The starting design was a 123-residue nanobody modelled against human epidermal growth factor receptor kinase substrate 8-like protein 2 (EPS8L2). All structures and binding outcomes described here were predicted by computation, and none came from an experiment.

Target sequence: MHETSQYHVQHLATFIMDKSEAITSVDDAIRKLVQLSSKEKIWTQEMLLQVNDQSLRLLDIESQEELEDFPLPTVQRSQTVLNQLRYPSVLLLVCQDSEQSKPDVHFFHCDEVEAELVHEDIESALADCRLGKKMRPQTLKGHQEKIRQRQSILPPP

Starting nanobody: EVQLVESGGGLVQPGGSLRLSCAASGFTFKSYAMSWVRQAPGKGLEWVATLSGSGGSTDYVDSVQGRFTISRDNAKKSLYLQMNSLRAEDTAVYYCVREPFRYHGSYKYFDKRGQGTLVTVSS

The two are predicted to dock like this:
Amino acid sequence: MHETSQYHVQHLATFIMDKSEAITSVDDAIRKLVQLSSKEKIWTQEMLLQVNDQSLRLLDIESQEELEDFPLPTVQRSQTVLNQLRYPSVLLLVCQDSEQSKPDVHFFHCDEVEAELVHEDIESALADCRLGKKMRPQTLKGHQEKIRQRQSILPPP
Amino acid sequence: EVQLVESGGGLVQPGGSLRLSCAASGFTFKSYAMSWVRQAPGKGLEWVATLSGSGGSTDYVDSVQGRFTISRDNAKKSLYLQMNSLRAEDTAVYYCVREPFRYHGSYKYFDKRGQGTLVTVSS
């Protein structure tokens, strides 16, 4: 059983993995992040990344309000990205829930605990989830309700 | 409980101006980037503009750049969209949204909470 852990992170960017954006791989997404950084278009947002036995949660530091929830079955990939850009320790997550036709790639700068350690914690939680083979009904219901509120947006021209 | 209430829409002639307002409650307003999105009749949702929590950074869809200005008043927990030089294609229901984190790219998700405010640009 995985113990709950919490990490201070800075969200850097989230991309949709879609051919129309020339993002068909994690490497494409990393190149896009580098381009945004070079154009000064990255807005960092401080948050908590919580790893528990059912999901990865993003929480507001001040209020502890849940900003986002990624049930572990929806997490396709966790990976470190080191020494790319001005951010020495970056974690990426690839997630796709049942309402998404394409995966998202999320980038976080890990400024207190190295991204490799956060990644290892996430991989441990994913492994434990596979062994348990079940998602608690309460967590799934909450995720399904949040999905209903999310709307897709047409791309900028 | 998070609440976002849009207002300030109406009927306006091409070339006219409107100022939309969004009243926020139920969360620490100053901590979040906020966006305006719109939905034209029979169309999907379109992102319009985003403003950082501090109000220091903005981004706009190309079609409104130079005509629209997004702003906020953190003391009043309010978000605004000043729309100048309005065109028929700006006709839509406008929604304000809280962004838990910034999406970047051609496709976004957002948490629509309010009823929106209708802007009709017609001669």
């Amino acid at each position: 059983m995985h113990e709950t852990s919490q990490y201070h992170v800075q969200h850097l960017a989230t991309f949709i993995m879609d051919k129309s954006e020339a993002i068909t791989s994690v490497d494409d997404a990393i190149r896009k992040l580098v381009q945004l950084s070079s154009k000064e278009k990255i807005w960092t947002q401080e948050m908590l990344l919580q790893v528990n036995d059912q999901s990865l949660r993003l929480l507001d530091i001040e209020s502890q309000e849940e900003l986002e929830d990624f049930p572990l079955p929806t997490v396709q990939r966790s990976q470190t990205v080191l020494n790319q850009l001005r951010y020495p320790s970056v974690l990426l997550l690839v997630c796709q829930d049942s309402e998404q036709s394409k995966p998202d790639v999320h980038f976080f700068h890990c400024d207190e605990v190295e991204a490799e350690l956060v990644h290892e914690d996430i991989e441990s939680a994913l492994a434990d989830c596979r062994l348990g083979k079940k998602m608690r009904p309460q967590t799934l219901k909450g995720h399904q309700e949040k999905i209903r509120q999310r709307q897709s947006i047409l791309p900028p021209p | 409980e998070v609440q976002l209430v849009e207002s300030g829409g109406g009927l306006v002639q091409p070339g006219g101006s409107l100022r939309l307002s969004c009243a926020a409650s139920g969360f620490t307003f100053k901590s979040y980037a906020m966006s305006w999105v719109r939905q034209a009749p029979g169309k999907g949702l379109e992102w319009v503009a985003t403003l950082s929590g501090s109000g220091g950074s903005t981004d706009y869809v190309d079609s409104v750049q130079g005509r629209f200005t997004i702003s906020r008043d953190n003391a009043k927990k309010s978000l605004y969209l000043q729309m100048n030089s309005l065109r028929a294609e700006d006709t839509a229901v406008y929604y304000c949204v809280r962004e838990p984190f910034r999406y970047h790219g051609s496709y976004k998700y957002f948490d629509k909470r309010g009823q929106g405010t209708l802007v009709t640009v017609s001669s």

Residues are numbered sequentially along each chain, not by an antibody scheme. The binder's CDR3 loop supplied most of the interface. Its Arg102 and His104 paired backbone to backbone with target strand residue Thr14, while its Phe101 and Tyr103 lay against the surrounding strands. CDR2 covered target Trp43, CDR1 reached target Leu67, and framework residues met the target's C-terminal tail. Each design was made from, and compared with, the best one so far, termed the reference.

## Design 1: D59W+R98A

Binder Asp59 in CDR2 only grazed target Trp43, whereas Arg98 in CDR3 formed a salt bridge with target Glu65. In short, D59W+R98A was predicted to bind less well. The binder could not be placed reliably, so no new contacts could be assigned. Losing the charge pair or adding a bulky indole may have been responsible, but the mutations were not separated.

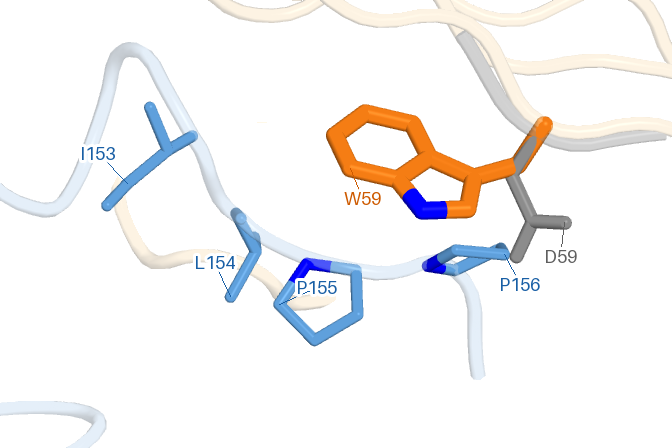
D59W near target Ile153 to Pro156, with the previous binder overlaid on the new pose (old side chain gray, new side chain orange, target residues blue). Dashes in these pictures mark polar contacts in a single prediction; some don't hold up in repeat predictions, and the text doesn't count them.

## Design 2: Y32N

Binder Tyr32 in CDR1 rested against target Leu67. Predicted binding after Y32N was on par with that of the reference, which was retained. Asn32 made only marginal contact, and the binder shifted, losing the salt bridge from its Arg98 while its Thr28 gained hydrogen bonds to target Glu65. These changes may have offset one another.

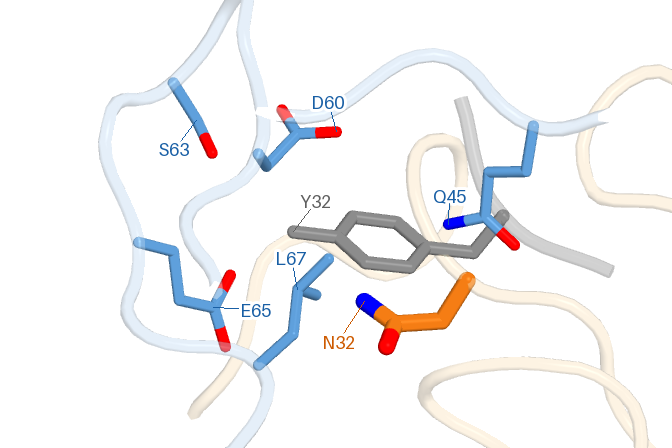
Y32N with target Gln45, Asp60, Glu65 and Leu67.

## Design 3: V97A+H104Y

In CDR3, Val97 had no persistent contact with the target, while His104 lay against target Phe15 and Leu36. In the modelled complex, V97A+H104Y was a strongly affinity-enhancing change, and this design became the reference.

The pose shifted. Binder Tyr104 kept the histidine's contacts, added packing against target Ala13, and hydrogen-bonded to the backbone of target Lys41 and Trp43. A phenol plausibly suits this site because its ring covers nonpolar side chains while its hydroxyl reaches the main chain beyond. Binder Ala97 still made no lasting contact, but it could have altered how the loop sat, so the gain belongs to the pair.

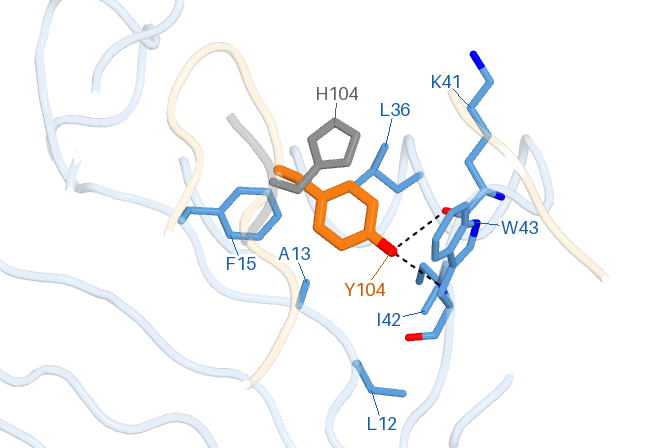
H104Y with target Ala13, Phe15, Leu36, Lys41 and Trp43.

## Design 4: A97V+P100S

Binder Ala97 lacked a steady partner on the target, and the backbone of Pro100, also in CDR3, hydrogen-bonded to target Gln45. It seemed that A97V+P100S left predicted affinity far lower, and neither mutation was kept. No dependable pose emerged. Proline may have held the loop in a useful shape, although the restored valine could also have contributed.

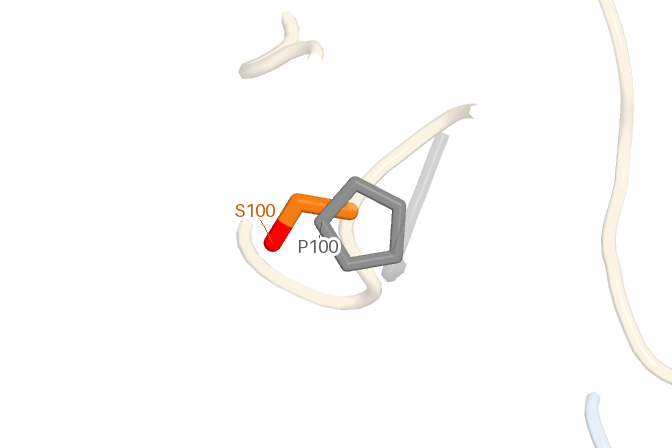
P100S with the previous binder overlaid on the new pose and no target residue near enough to be drawn.

## Design 5: L51F

Binder Leu51 in CDR2 brushed target Trp43. With L51F, binding was expected to be comparable, and leucine was retained. Phe51 found no stable contact, and in the shifted pose binder Thr50, Ser52 and Ser57 no longer packed against Trp43. New hydrogen bonds, from binder Ser54 to that tryptophan and from binder Tyr32 to target Asp60, may have compensated.

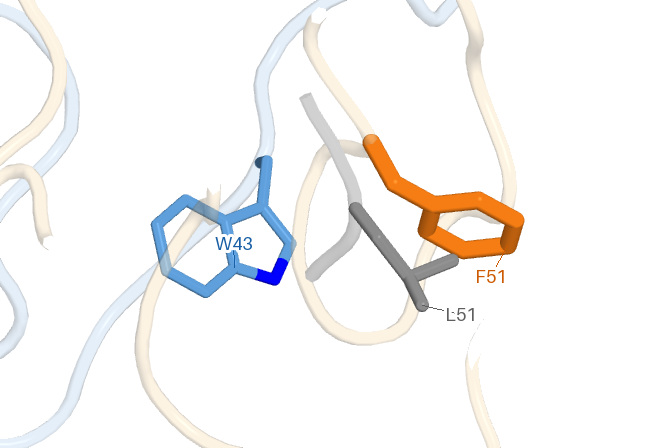
L51F with target Trp43.

## Design 6: F110Q

In the reference, Phe110 of CDR3 lightly touched target Ile147, Arg148 and Gln149. The prediction for F110Q, briefly, was worse binding, and it was set aside. Gln110 packed against target Ile147 and formed a backbone hydrogen bond with it. However, binder Phe101 lost contact with target Thr14 and His106, and binder Tyr104 lost its bond to target Lys41. The local gain apparently came at the expense of the central CDR3 contacts.

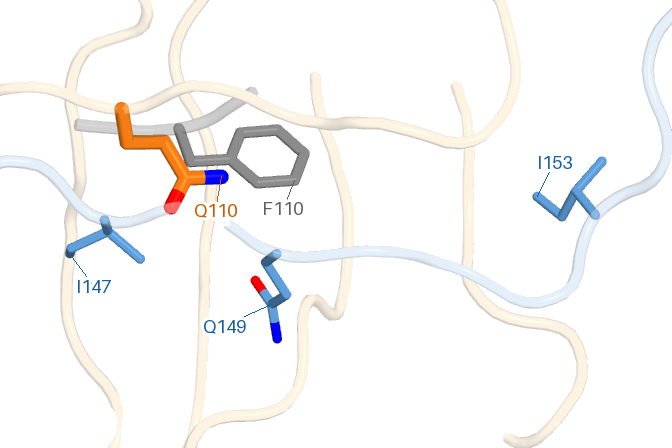
F110Q with target Ile147, Gln149 and Ile153.

## Design 7: L51V

This mutation shortened binder Leu51, which lay at the edge of target Trp43. Computed binding after L51V was better than that of the reference, and the mutation was carried forward. Val51 touched the tryptophan just as lightly, so the contacts did not explain the gain. The smaller, branched side chain may have fitted better within the nanobody itself.

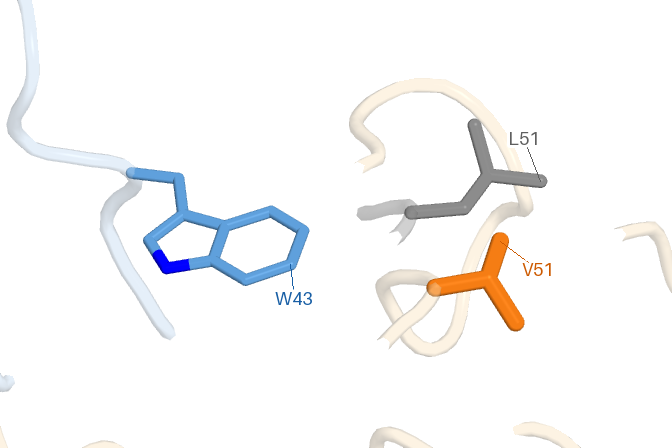
L51V with target Trp43.

## Design 8: S31D

Binder Ser31 in CDR1 hydrogen-bonded to target Asp60. For the modelled complex, S31D was a strongly affinity-reducing change and was not adopted. Its binding geometry remained uncertain. Repulsion is a reasonable inference, since the mutation introduced a carboxylate facing a target segment that carries Asp60, Glu62 and Glu65.

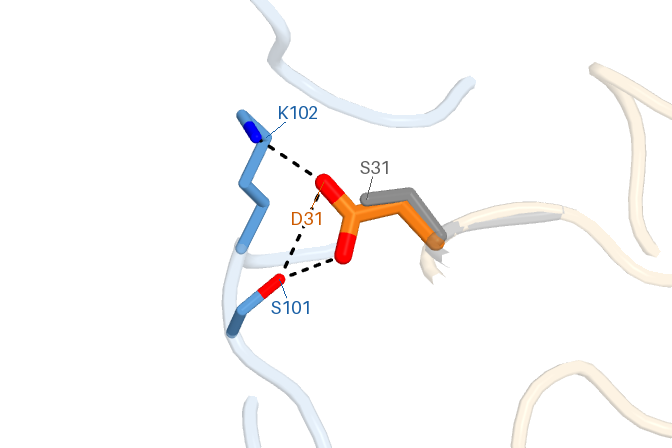
S31D near target Ser101 and Lys102, with the previous binder overlaid on the new pose.

## Design 9: S31G

Glycine removed the side chain of binder Ser31, the partner of target Asp60. S31G appeared to leave computed affinity lower, so the reference stood. Gly31 only skimmed target Gln45 and Asp60, although binder Tyr109 gained contacts with target Arg148. Having no side chain here may have left CDR1 more flexible and less well fitted to the surface.

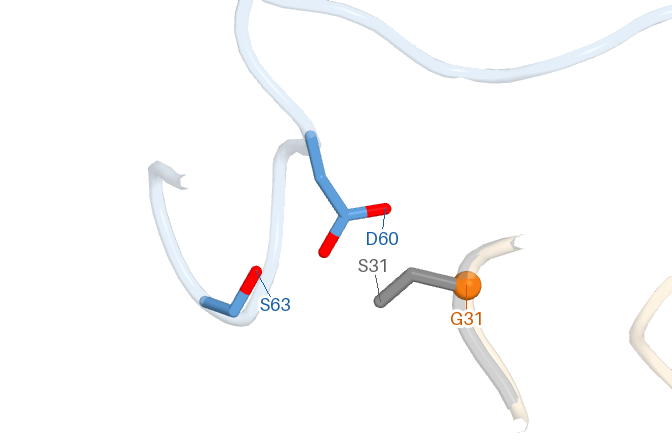
S31G with target Asp60 and Ser63.

## Design 10: S31R

Here a long, positively charged residue replaced the binder serine bonded to target Asp60. With S31R in place, binding was predicted to be much poorer, and the mutation was dropped. Arg31 did form a salt bridge with target Glu62, but the pose shifted. The new contacts alone did not account for the loss; accommodating so large a side chain may have cost more than the charge pair returned.

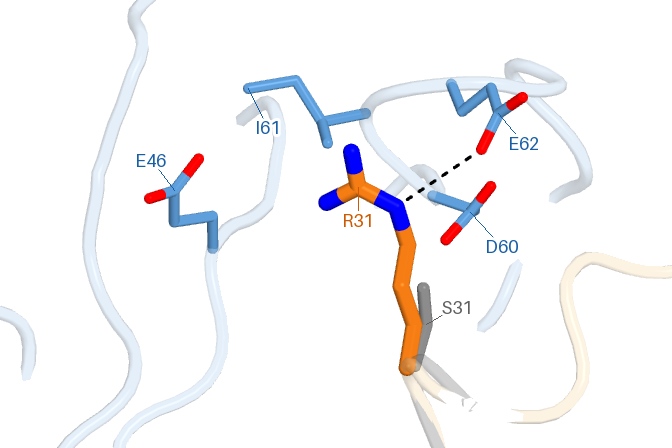
S31R near target Glu46, Asp60, Ile61 and Glu62, with the previous binder overlaid on the new pose.

## Design 11: S31N

Binder Ser31, still bonded to target Asp60, was exchanged for a residue with a neutral amide. In brief, S31N gave slightly better predicted binding and became the reference. Asn31 lay loosely against target Gln45, Asp60 and Ile61 without retaining the hydrogen bond. Elsewhere, binder Thr28 bonded to target Glu62 and binder Ser106 met target Leu154. Taken together, the substitutions suggested that a modest, uncharged polar side chain mattered more here than the particular bond to Asp60.

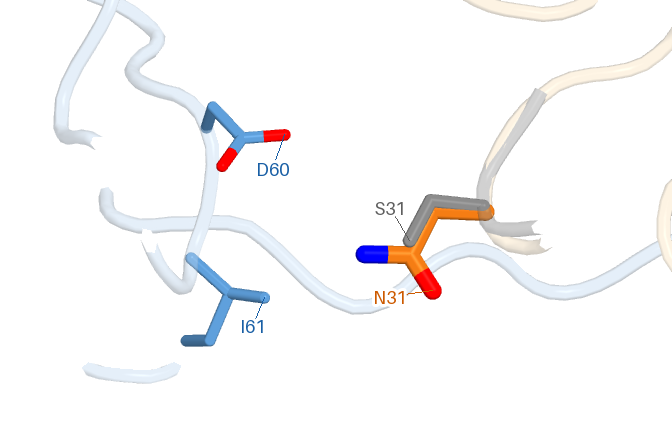
S31N near target Asp60 and Ile61, with the previous binder overlaid on the new pose.

## Design 12: Y107D

Tyr107 in CDR3 lay against target Ile16, Arg150 and Ser152. Modelled binding after Y107D matched that of the reference, and tyrosine stayed. Asp107 contacted target Ile16 and Gln151, while the framework traded some contacts along the target's tail for others. The ring seemed dispensable, perhaps because the tail could settle in several ways.

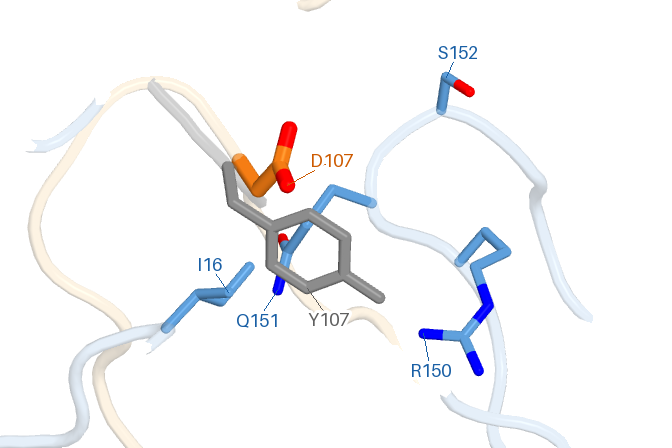
Y107D with target Ile16, Arg150, Gln151 and Ser152.

## Design 13: S57Y

Binder Ser57 was one of the CDR2 residues covering target Trp43. In the computed complex, S57Y was an affinity-neutral change and was not carried forward. Tyr57 kept that packing and hydrogen-bonded to the backbone of target Glu40. Binder Ser106 and Tyr107, however, lost contacts with the target's tail, which may have cancelled any benefit.

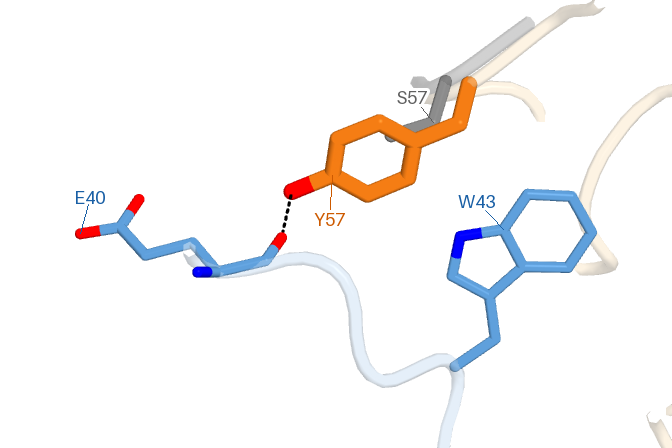
S57Y with target Glu40 and Trp43.

## Design 14: Y104W

Binder Tyr104 sat against target Ala13, Phe15 and Leu36 and bonded to the backbone of target Lys41 and Trp43. Y104W seemed to leave predicted affinity where it was, and the reference was unchanged. Trp104 preserved the packing and the backbone pairing with target Thr14 but lost both side-chain hydrogen bonds. Added packing on target Lys41, along with new framework contacts to the tail, probably made up the difference.

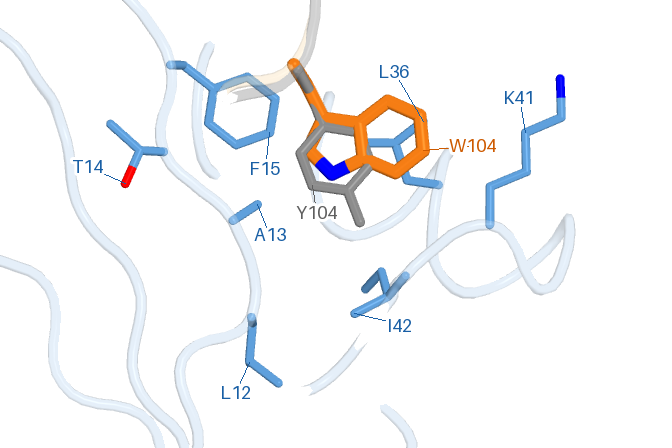
Y104W with target Ala13, Thr14, Phe15, Leu36 and Lys41.

## The resulting interface

Design 11 ranked best overall. It carried S31N+L51V+V97A+H104Y, had a confidently modelled interface, and was predicted to bind far better than the starting design.

Its sequence was: EVQLVESGGGLVQPGGSLRLSCAASGFTFKNYAMSWVRQAPGKGLEWVATVSGSGGSTDYVDSVQGRFTISRDNAKKSLYLQMNSLRAEDTAVYYCAREPFRYYGSYKYFDKRGQGTLVTVSS

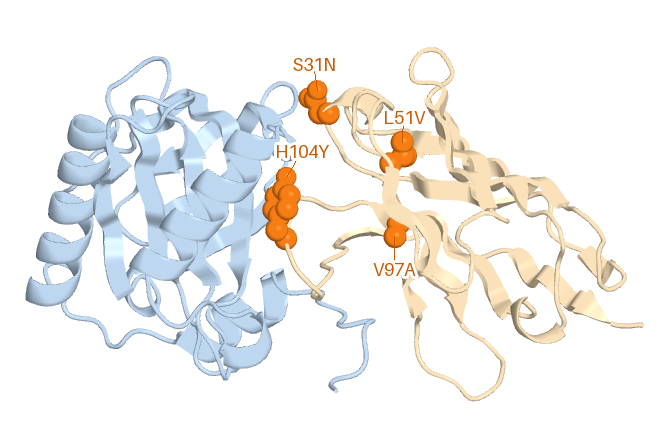
The final complex, with the target in pale blue, the binder in pale orange and the side chains that differ from the start as orange spheres.

The predictions favored a binder whose CDR3 paired with the target strand at Thr14, through the backbone of positions 102 and 104, and surrounded that pairing with aromatic rings. Binder Phe101 and Tyr103 made extensive contacts, though neither was varied. Position 104 was served about equally by tyrosine and tryptophan against target Ala13, Phe15 and Leu36, and the largest gain came when tyrosine arrived together with alanine at 97. Around this core, the models preferred valine at binder position 51, phenylalanine over glutamine at 110, and asparagine or, nearly as well, serine at 31, opposite the target's acidic segment. Binder positions 32, 57 and 107 each tolerated the one substitution tried.

The predictions argued against aspartate, arginine or glycine at position 31. They also supported keeping binder Arg98, the partner of target Glu65, and binder Pro100, although each was replaced only alongside another mutation. A new hydrogen bond or salt bridge did not by itself improve predicted binding, and had to be weighed against changes across the rest of the interface.